# Tuning a nanobody against a DUF305 domain-containing protein

The starting design is a nanobody (VHH) that lies across a largely helical face of its target, a DUF305 domain-containing protein. All structures and binding effects described here are computed, and none has been measured in a laboratory.

Target: MQNSHSAEHHSHAASITSSFDDSPSTEAYRAVNERMHADMMIDATGDADVDFMRGMIPHHQGAIDMAKVALLYGKDPVVRALAETVIRAQDGEIAMMREWLDAQGQR

Starting nanobody: DVQLVESGGGLVQPGGSLRLSCAASGRTFSTYEMGWFRQAPGKEREFIGAIDPSGTLAYYALSEYGRFTISRDNSKNTLYLQMNSLRPEDTAVYYCAATRSNRIVLEGEYDYWGQGTLVTVSS

Backbone model:
Amino acid sequence: MQNSHSAEHHSHAASITSSFDDSPSTEAYRAVNERMHADMMIDATGDADVDFMRGMIPHHQGAIDMAKVALLYGKDPVVRALAETVIRAQDGEIAMMREWLDAQGQR
Amino acid sequence: DVQLVESGGGLVQPGGSLRLSCAASGRTFSTYEMGWFRQAPGKEREFIGAIDPSGTLAYYALSEYGRFTISRDNSKNTLYLQMNSLRPEDTAVYYCAATRSNRIVLEGEYDYWGQGTLVTVSS
């Protein structure tokens, strides 16, 4: 509680990324980024269409997960409206990408 | 479809700890996002937190930040809630719930629910 907010130099981002004082949204966004990065580490096939479709699914899931975090913790109506749009659009795109990969035998 | 059964509830003193389990039936557990909720007497059901299908991303309601930890073991089809630093106001029936929907935050309700386990925090 006390001094949990940087007593050192106040770079706007530096201490948040390394402190258990991080807000729940900051921790959630970090976890989303870490999972998205890990899931995008897919071995390339050399087929640009397949590699795009395989890589874009986890990228879209990351965007959806960030939007869920924004809707859980965020209060601004403009930001919340955008987050809702992101979820609906990108969830539909993931379904299309999975369908395409299934049709190619590449999932 | 999944069937969910919570366990691990009981009487615990303030400041104590308790771990709840949620056993899932079926081979599809790893495809569900799982959530924990609670309902105290006379109050509306309250979201505690959720964990993604892989178990790598958990997020929590602000009121529970820092005291509760959600985890899952997909090899045992089990979801967990570790509760620390318990207070009398944590007294509630605790429920686990499951969904496959990416749109759960927009649509409001998880698809499958357990019957609940009672946690009483009292000296």

Numbering runs sequentially along each chain rather than following an antibody scheme. In the binder's CDR1, Glu33 forms a salt bridge with target Lys68. In CDR2, Asp52 pairs with target Arg35, while Leu57 and Tyr59 rest against the helices. CDR3 contributes Asn102, Arg103, Val105 and Leu106, and framework residues Phe47, Tyr60, Leu62 and Tyr65 extend the footprint toward target Pro24, Leu72 and Tyr73.

Each mutant is built from the best design so far, the incumbent, and compared with it. Substitutions carry forward only when their mutant becomes the incumbent.

## Contacts across the three CDRs

E33W+N102S replaces binder Glu33, the partner of target Lys68, and binder Asn102, which hydrogen-bonds to target Gln61 and Asp91 and touches Ile64. Predicted affinity decreases sharply, and no reliable binding mode emerges. Tryptophan cannot keep the salt bridge and serine may be too short for the hydrogen bonds, but their effects cannot be separated.

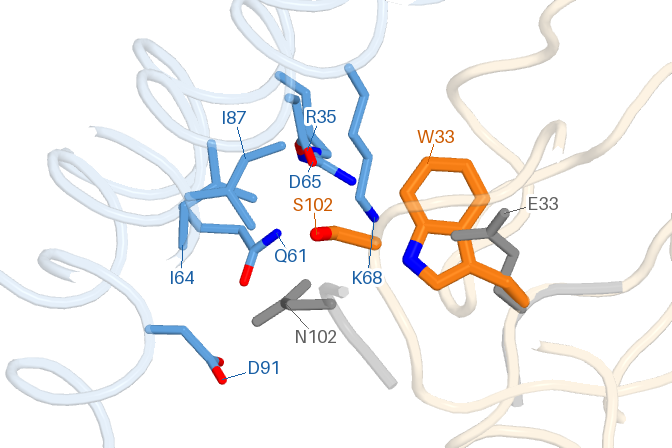
E33W+N102S overlaid on the incumbent's pose, with old side chains in gray, new ones in orange and target residues, including Gln61, Lys68 and Asp91, in blue. Throughout, dashed lines are the polar contacts of just the one model drawn; the text goes by what most predictions agree on, which may be fewer bonds.

Y59F+N102G takes the hydroxyl off binder Tyr59, which leans on target Leu72, and removes the side chain linking target Gln61 and Asp91. The mutant scores below the incumbent, and its placement is uncertain. Glycine gives up side-chain hydrogen bonds and may loosen CDR3, although this pair alone cannot assign the blame.

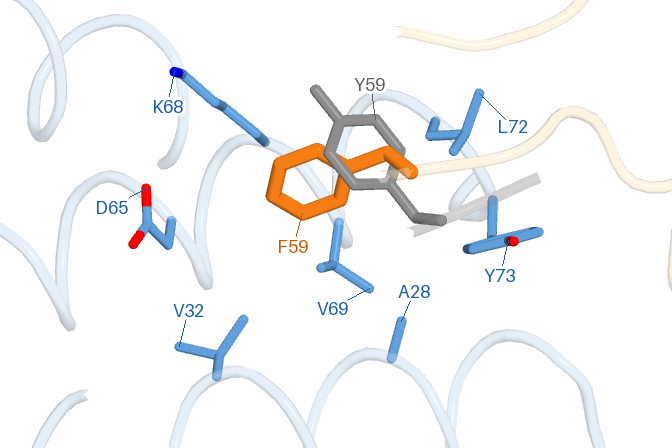
Y59F among target Asp65, Lys68, Val69 and Leu72.

In D52L+L106N, the residues replaced are binder Asp52, paired with target Arg35, and binder Leu106, which lies against target Glu84, Ile87 and Arg88. The modelled interface deteriorates badly, leaving no trustworthy pose. Losing the salt bridge could account for this, as could making a hydrophobic contact polar.

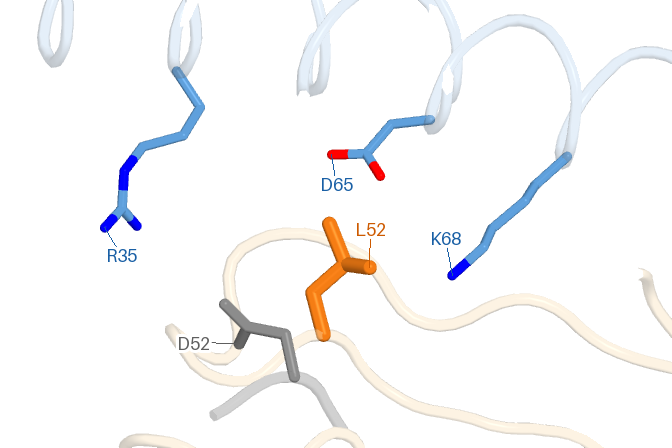
D52L with target Arg35, Asp65 and Lys68.

Y59D exchanges the binder's aromatic ring beside target Leu72 for a short carboxylate. It is predicted to be very harmful, and the nanobody has no well-defined position. Since this substitution comes alone, position 59 evidently matters, probably because the surface beneath it needs nonpolar cover.

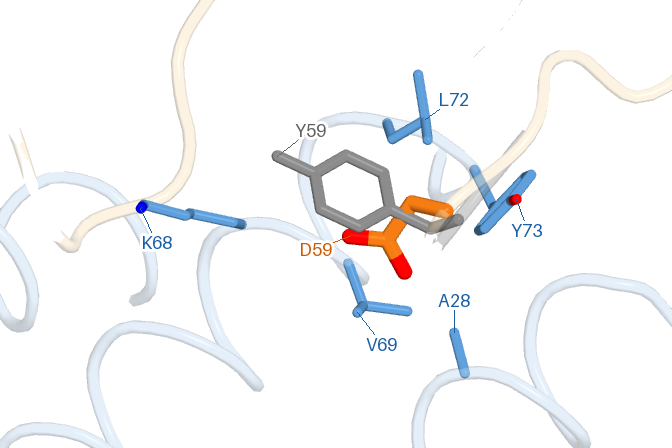
Y59D overlaid on the incumbent's pose near target Lys68, Val69 and Leu72.

Y59T+V105E changes the same tyrosine along with binder Val105, which touches target Lys68 and Leu71. This mutant scores far below the incumbent and cannot be placed reliably. Threonine presumably fills too little of the ring's space, though the new glutamate may also contribute.

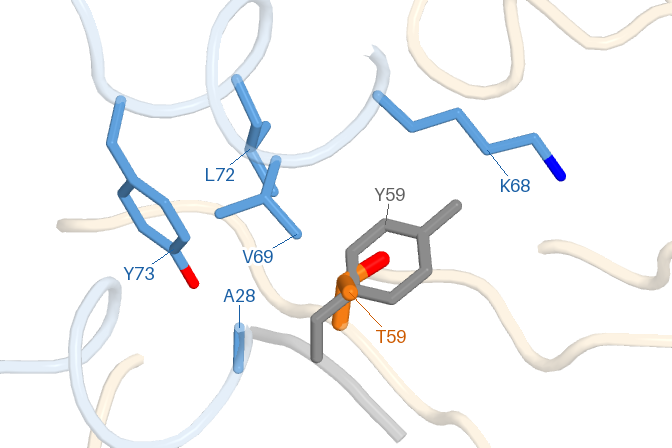
Y59T beside target Val69, Leu72 and Tyr73.

Y59G+L106V removes the ring next to target Leu72 and shortens the leucine over target Ile87. Predicted affinity decreases steeply. There is no dependable pose to inspect, but a gap at position 59 would fit the other small replacements there. The valine's share is unknown.

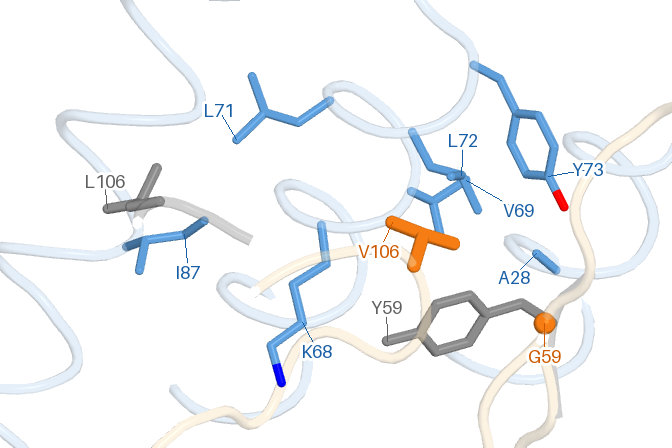
Y59G+L106V overlaid on the incumbent's pose, with target Val69, Leu71, Leu72 and Ile87.

D52E+L57V lengthens the binder's acid facing target Arg35 and trims binder Leu57, which contacts target Ala31, Val32 and Asp65. The modelled interface deteriorates, and its geometry becomes uncertain. Both substitutions preserve chemical class, which suggests that reach and shape matter at one or both positions.

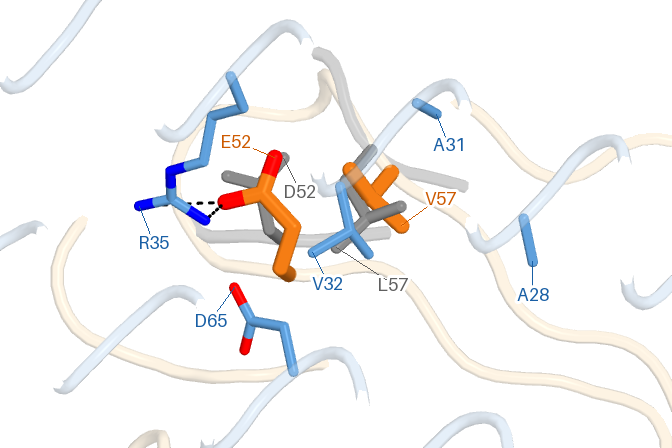
D52E+L57V facing target Ala31, Val32, Arg35 and Asp65.

## The CDR3 edge and the CDR2 surface

S101T adds a methyl group to binder Ser101, which only grazes target Lys68. The substitution is predicted to be harmless but brings no real gain, so the starting design remains the incumbent. Thr101 just brushes target Asp91 in a shifted pose, where binder Thr56 and Leu57 reach target Arg35 and binder Tyr59 hydrogen-bonds to target Asp65. Extra contacts, it seems, need not make a better interface.

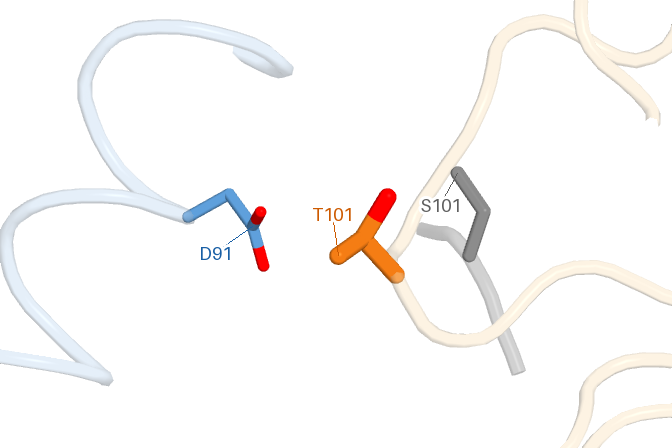
S101T with target Asp91.

Y59F, now on its own, removes the hydroxyl from the ring resting on target Leu72. Predicted affinity increases, and this mutant becomes the incumbent. The nanobody shifts so that Phe59 lies against target Asp65, Lys68 and Val69. Binder Thr56 and Leu57 engage target Arg35, and binder Asn102 gains a hydrogen bond to target Lys68.

A plain phenyl ring may settle better against the helix because it has no hydroxyl to accommodate. The result also points to the glycine as the likely problem in Y59F+N102G.

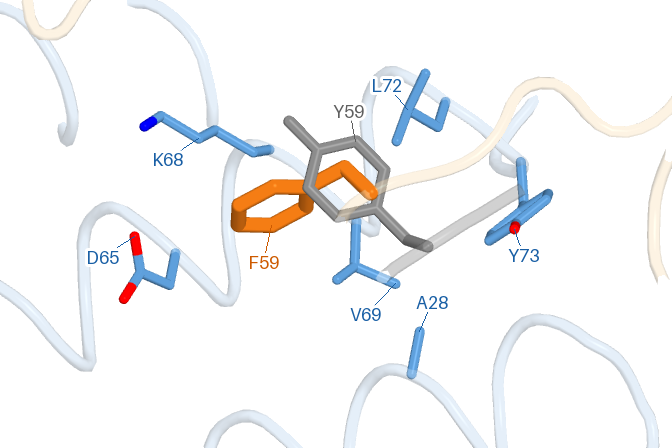
Y59F with target Asp65, Lys68, Val69 and Leu72.

T56D puts an acid in place of binder Thr56, which now hydrogen-bonds to target Arg35. The mutant scores about level with the incumbent and is not kept. Asp56 makes only marginal contact with the arginine, so a nearby opposite charge does not guarantee a salt bridge.

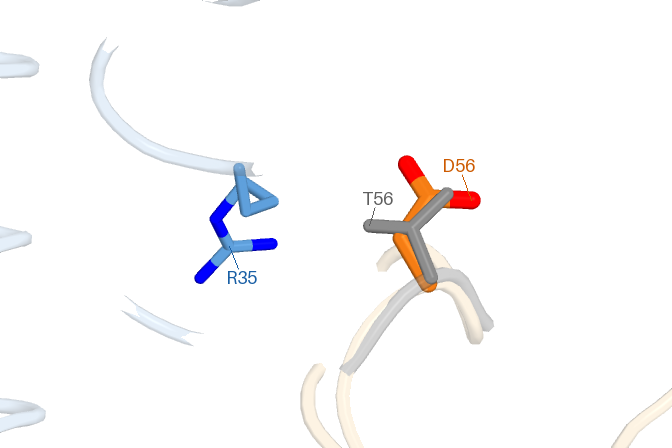
T56D next to target Arg35.

T56Q+L57M replaces that threonine and binder Leu57, which covers target Ala31, Val32, Arg35 and Asp65. Predicted affinity is essentially unchanged, and the incumbent stays. Gln56 rests against Arg35, while Met57 keeps the leucine's contacts except Asp65. These positions appear to tolerate longer, flexible, neutral side chains.

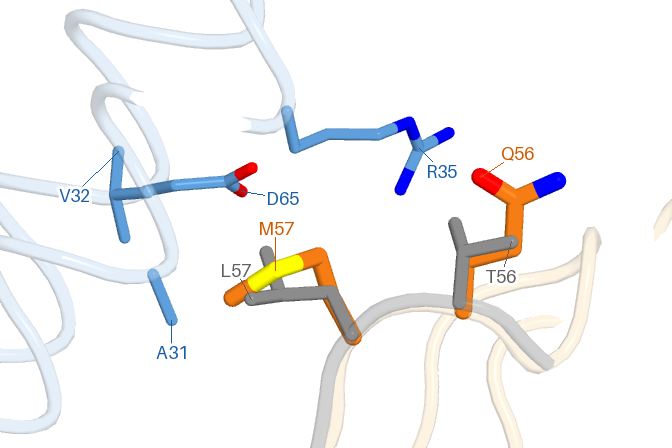
T56Q+L57M over target Ala31, Val32, Arg35 and Asp65.

## Around target Lys68, Asp91 and Arg35

N102W+L106H changes binder Asn102, hydrogen-bonded to target Gln61, Lys68 and Asp91, and binder Leu106, which has no persistent contact in this incumbent. The pair is predicted to be very harmful and yields no convincing pose. A bulky indole in that polar cluster is the likelier cause, though the histidine is not tested separately.

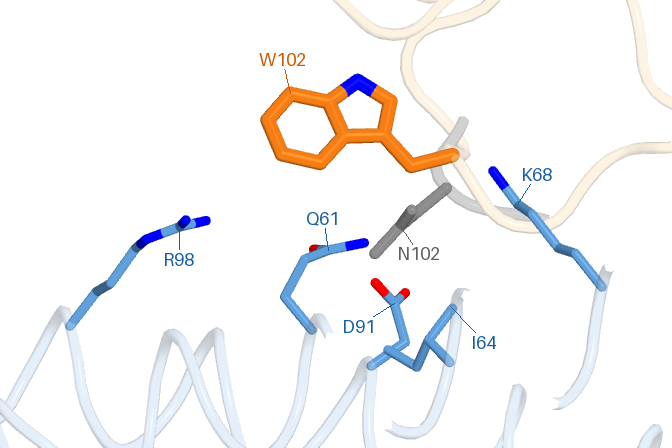
N102W among target Gln61, Ile64, Lys68 and Asp91.

E33L+N102Q swaps the binder's glutamate opposite target Lys68 for leucine and lengthens the amide in that same cluster by one methylene. The modelled interface improves greatly, and both substitutions join Y59F in the incumbent. Gln102 keeps the hydrogen bonds to target Gln61, Lys68 and Asp91 and now also lies along Lys68, which Leu33 hardly reaches.

Glutamine's extra length may give a closer fit with the same chemistry, but the credit belongs to the pair. The original salt bridge is apparently dispensable here.

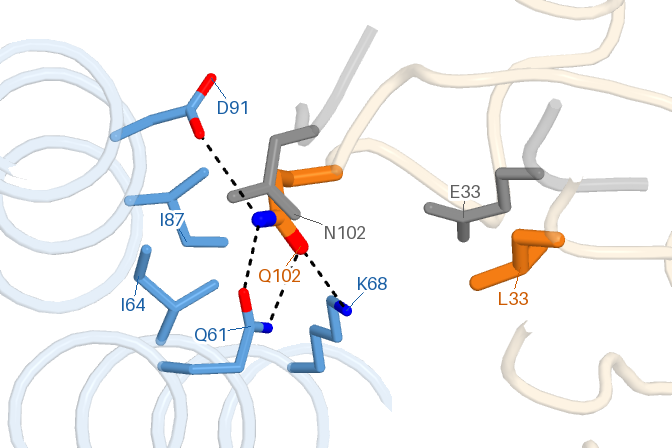
E33L+N102Q with target Gln61, Ile64, Lys68, Ile87 and Asp91.

D52S replaces the binder's carboxylate opposite target Arg35 with a small hydroxyl group. Predicted affinity decreases drastically, and the complex no longer has a credible arrangement. This single substitution is the clearest evidence that the Arg35 salt bridge anchors the nanobody.

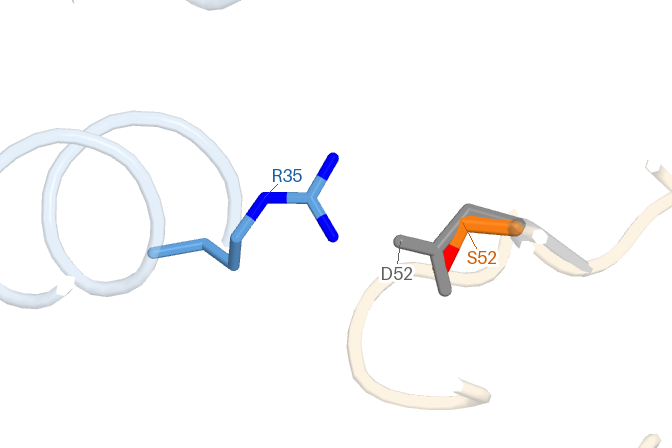
D52S overlaid on the incumbent's pose beside target Arg35.

L57K+Q102E introduces charges at binder Leu57, over target Ala31, Val32, Arg35 and Asp65, and at binder Gln102, in the polar cluster. The mutant scores far below the incumbent, with no reliable pose. Glutamate lacks the amide's hydrogen-bond donor and may repel target Asp91, while lysine would bring positive charge to a partly nonpolar patch beside Arg35. Either could be responsible.

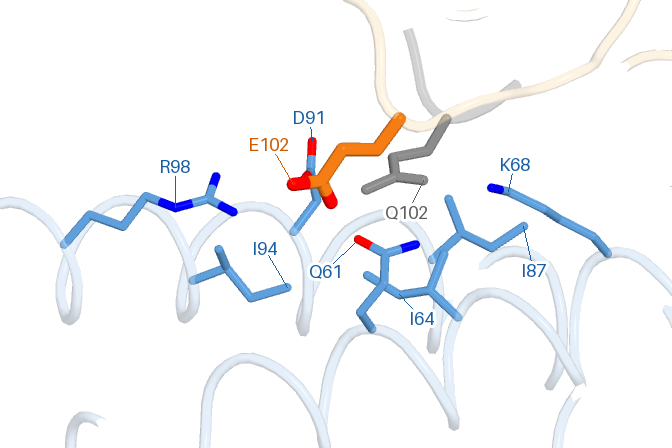
Q102E overlaid on the incumbent's pose near target Gln61, Lys68 and Asp91.

## CDR3 and its neighbouring loops

L33D+V105D places aspartates at binder Leu33 and Val105, which only skim target Lys68 and Leu72, respectively. The pair is predicted to be helpful and is carried forward. Asp33 has no lasting target contact, and Asp105 remains at the fringe of Leu72, so their own contacts do not explain the gain.

Elsewhere, binder Gln102 now touches target Ile87, and binder Arg103 gains contact with target Leu71 and a salt bridge to Glu84. The benefit may therefore be indirect, through the way CDR3 sits.

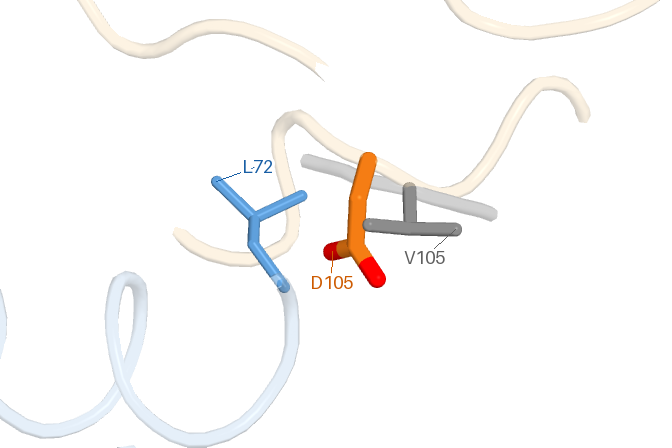
V105D with target Leu72.

D52E+Q102H lengthens the acid paired with target Arg35 and replaces the glutamine hydrogen-bonded to target Gln61, Lys68 and Asp91. The modelled interface deteriorates severely. Glu52 still makes the salt bridge, but His102 hydrogen-bonds only to Asp91, and binder Arg103 and Ile104 lose contact with target Ile87 and Lys68, respectively. The thinner polar network is a plausible cause. D52E may share the blame, since both mutants containing it score lower.

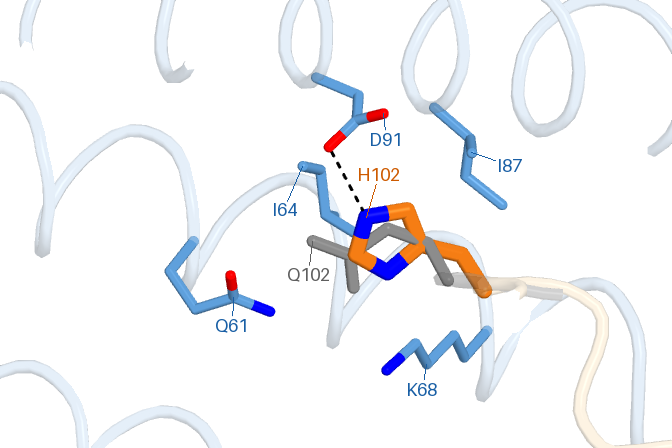
Q102H among target Gln61, Ile64, Lys68, Ile87 and Asp91.

F59Y+R103L restores the hydroxyl on binder Phe59, which now covers target Asp65, Lys68, Val69 and Leu72. It also replaces binder Arg103, which touches target Leu71 and Ile87 and pairs with Glu84. The mutant scores below the incumbent. Tyr59 hydrogen-bonds to Asp65 but leaves Leu72, and Leu103 retains only Ile87. A new hydrogen bond from binder Ser54 to target Arg35 does not compensate. The lost salt bridge and the earlier preference for phenylalanine suggest that both substitutions may cost something.

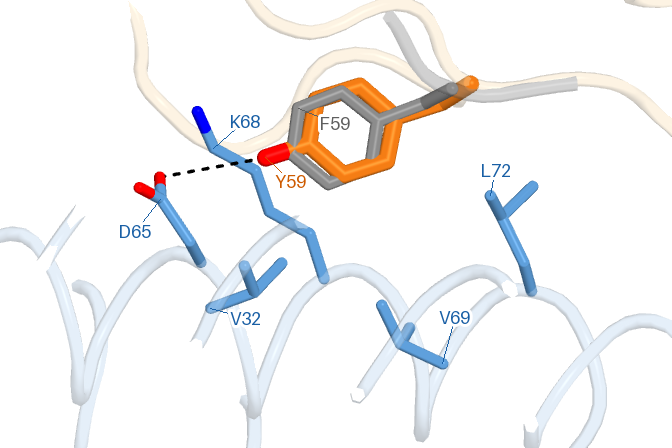
F59Y beside target Asp65, Lys68, Val69 and Leu72.

## What this surface wants from a binder

The best design overall comes from the L33D+V105D mutant. It differs from the start by E33D+Y59F+N102Q+V105D, scores far above it and has a confidently predicted interface.

Final nanobody: DVQLVESGGGLVQPGGSLRLSCAASGRTFSTYDMGWFRQAPGKEREFIGAIDPSGTLAFYALSEYGRFTISRDNSKNTLYLQMNSLRPEDTAVYYCAATRSQRIDLEGEYDYWGQGTLVTVSS

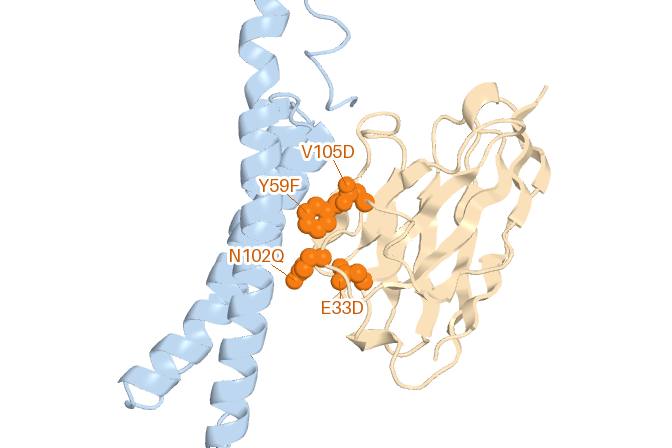
The whole final complex, with the target in pale blue, the binder in pale orange and side chains that differ from the start as orange spheres.

The predictions favor a binder built around positions 52, 59 and 102. Position 52 does best with aspartate opposite target Arg35, and position 59 with phenylalanine over target Asp65, Lys68, Val69 and Leu72. Position 102 prefers a neutral amide, glutamine in the best design, that can donate and accept hydrogen bonds among target Gln61, Lys68 and Asp91.

Around these, the favored designs keep leucine at 57 over target Ala31 and Val32, with methionine also tolerated, and arginine at 103, which ends up paired with target Glu84. Binder Ile104 and the framework contacts near target Pro24, Glu27, Leu72 and Tyr73 complete the interface, although no mutant tests them. Binder positions 56 and 101 allow some variation, and 33 and 105 accept aspartate together despite little direct contact.

The predictions argue against removing the charge at 52 or putting a small residue at 59. Every mutant with something other than an amide at 102 also scores lower, though each carries a second substitution. A loss from such a pair does not rule out both members, as Y59F shows.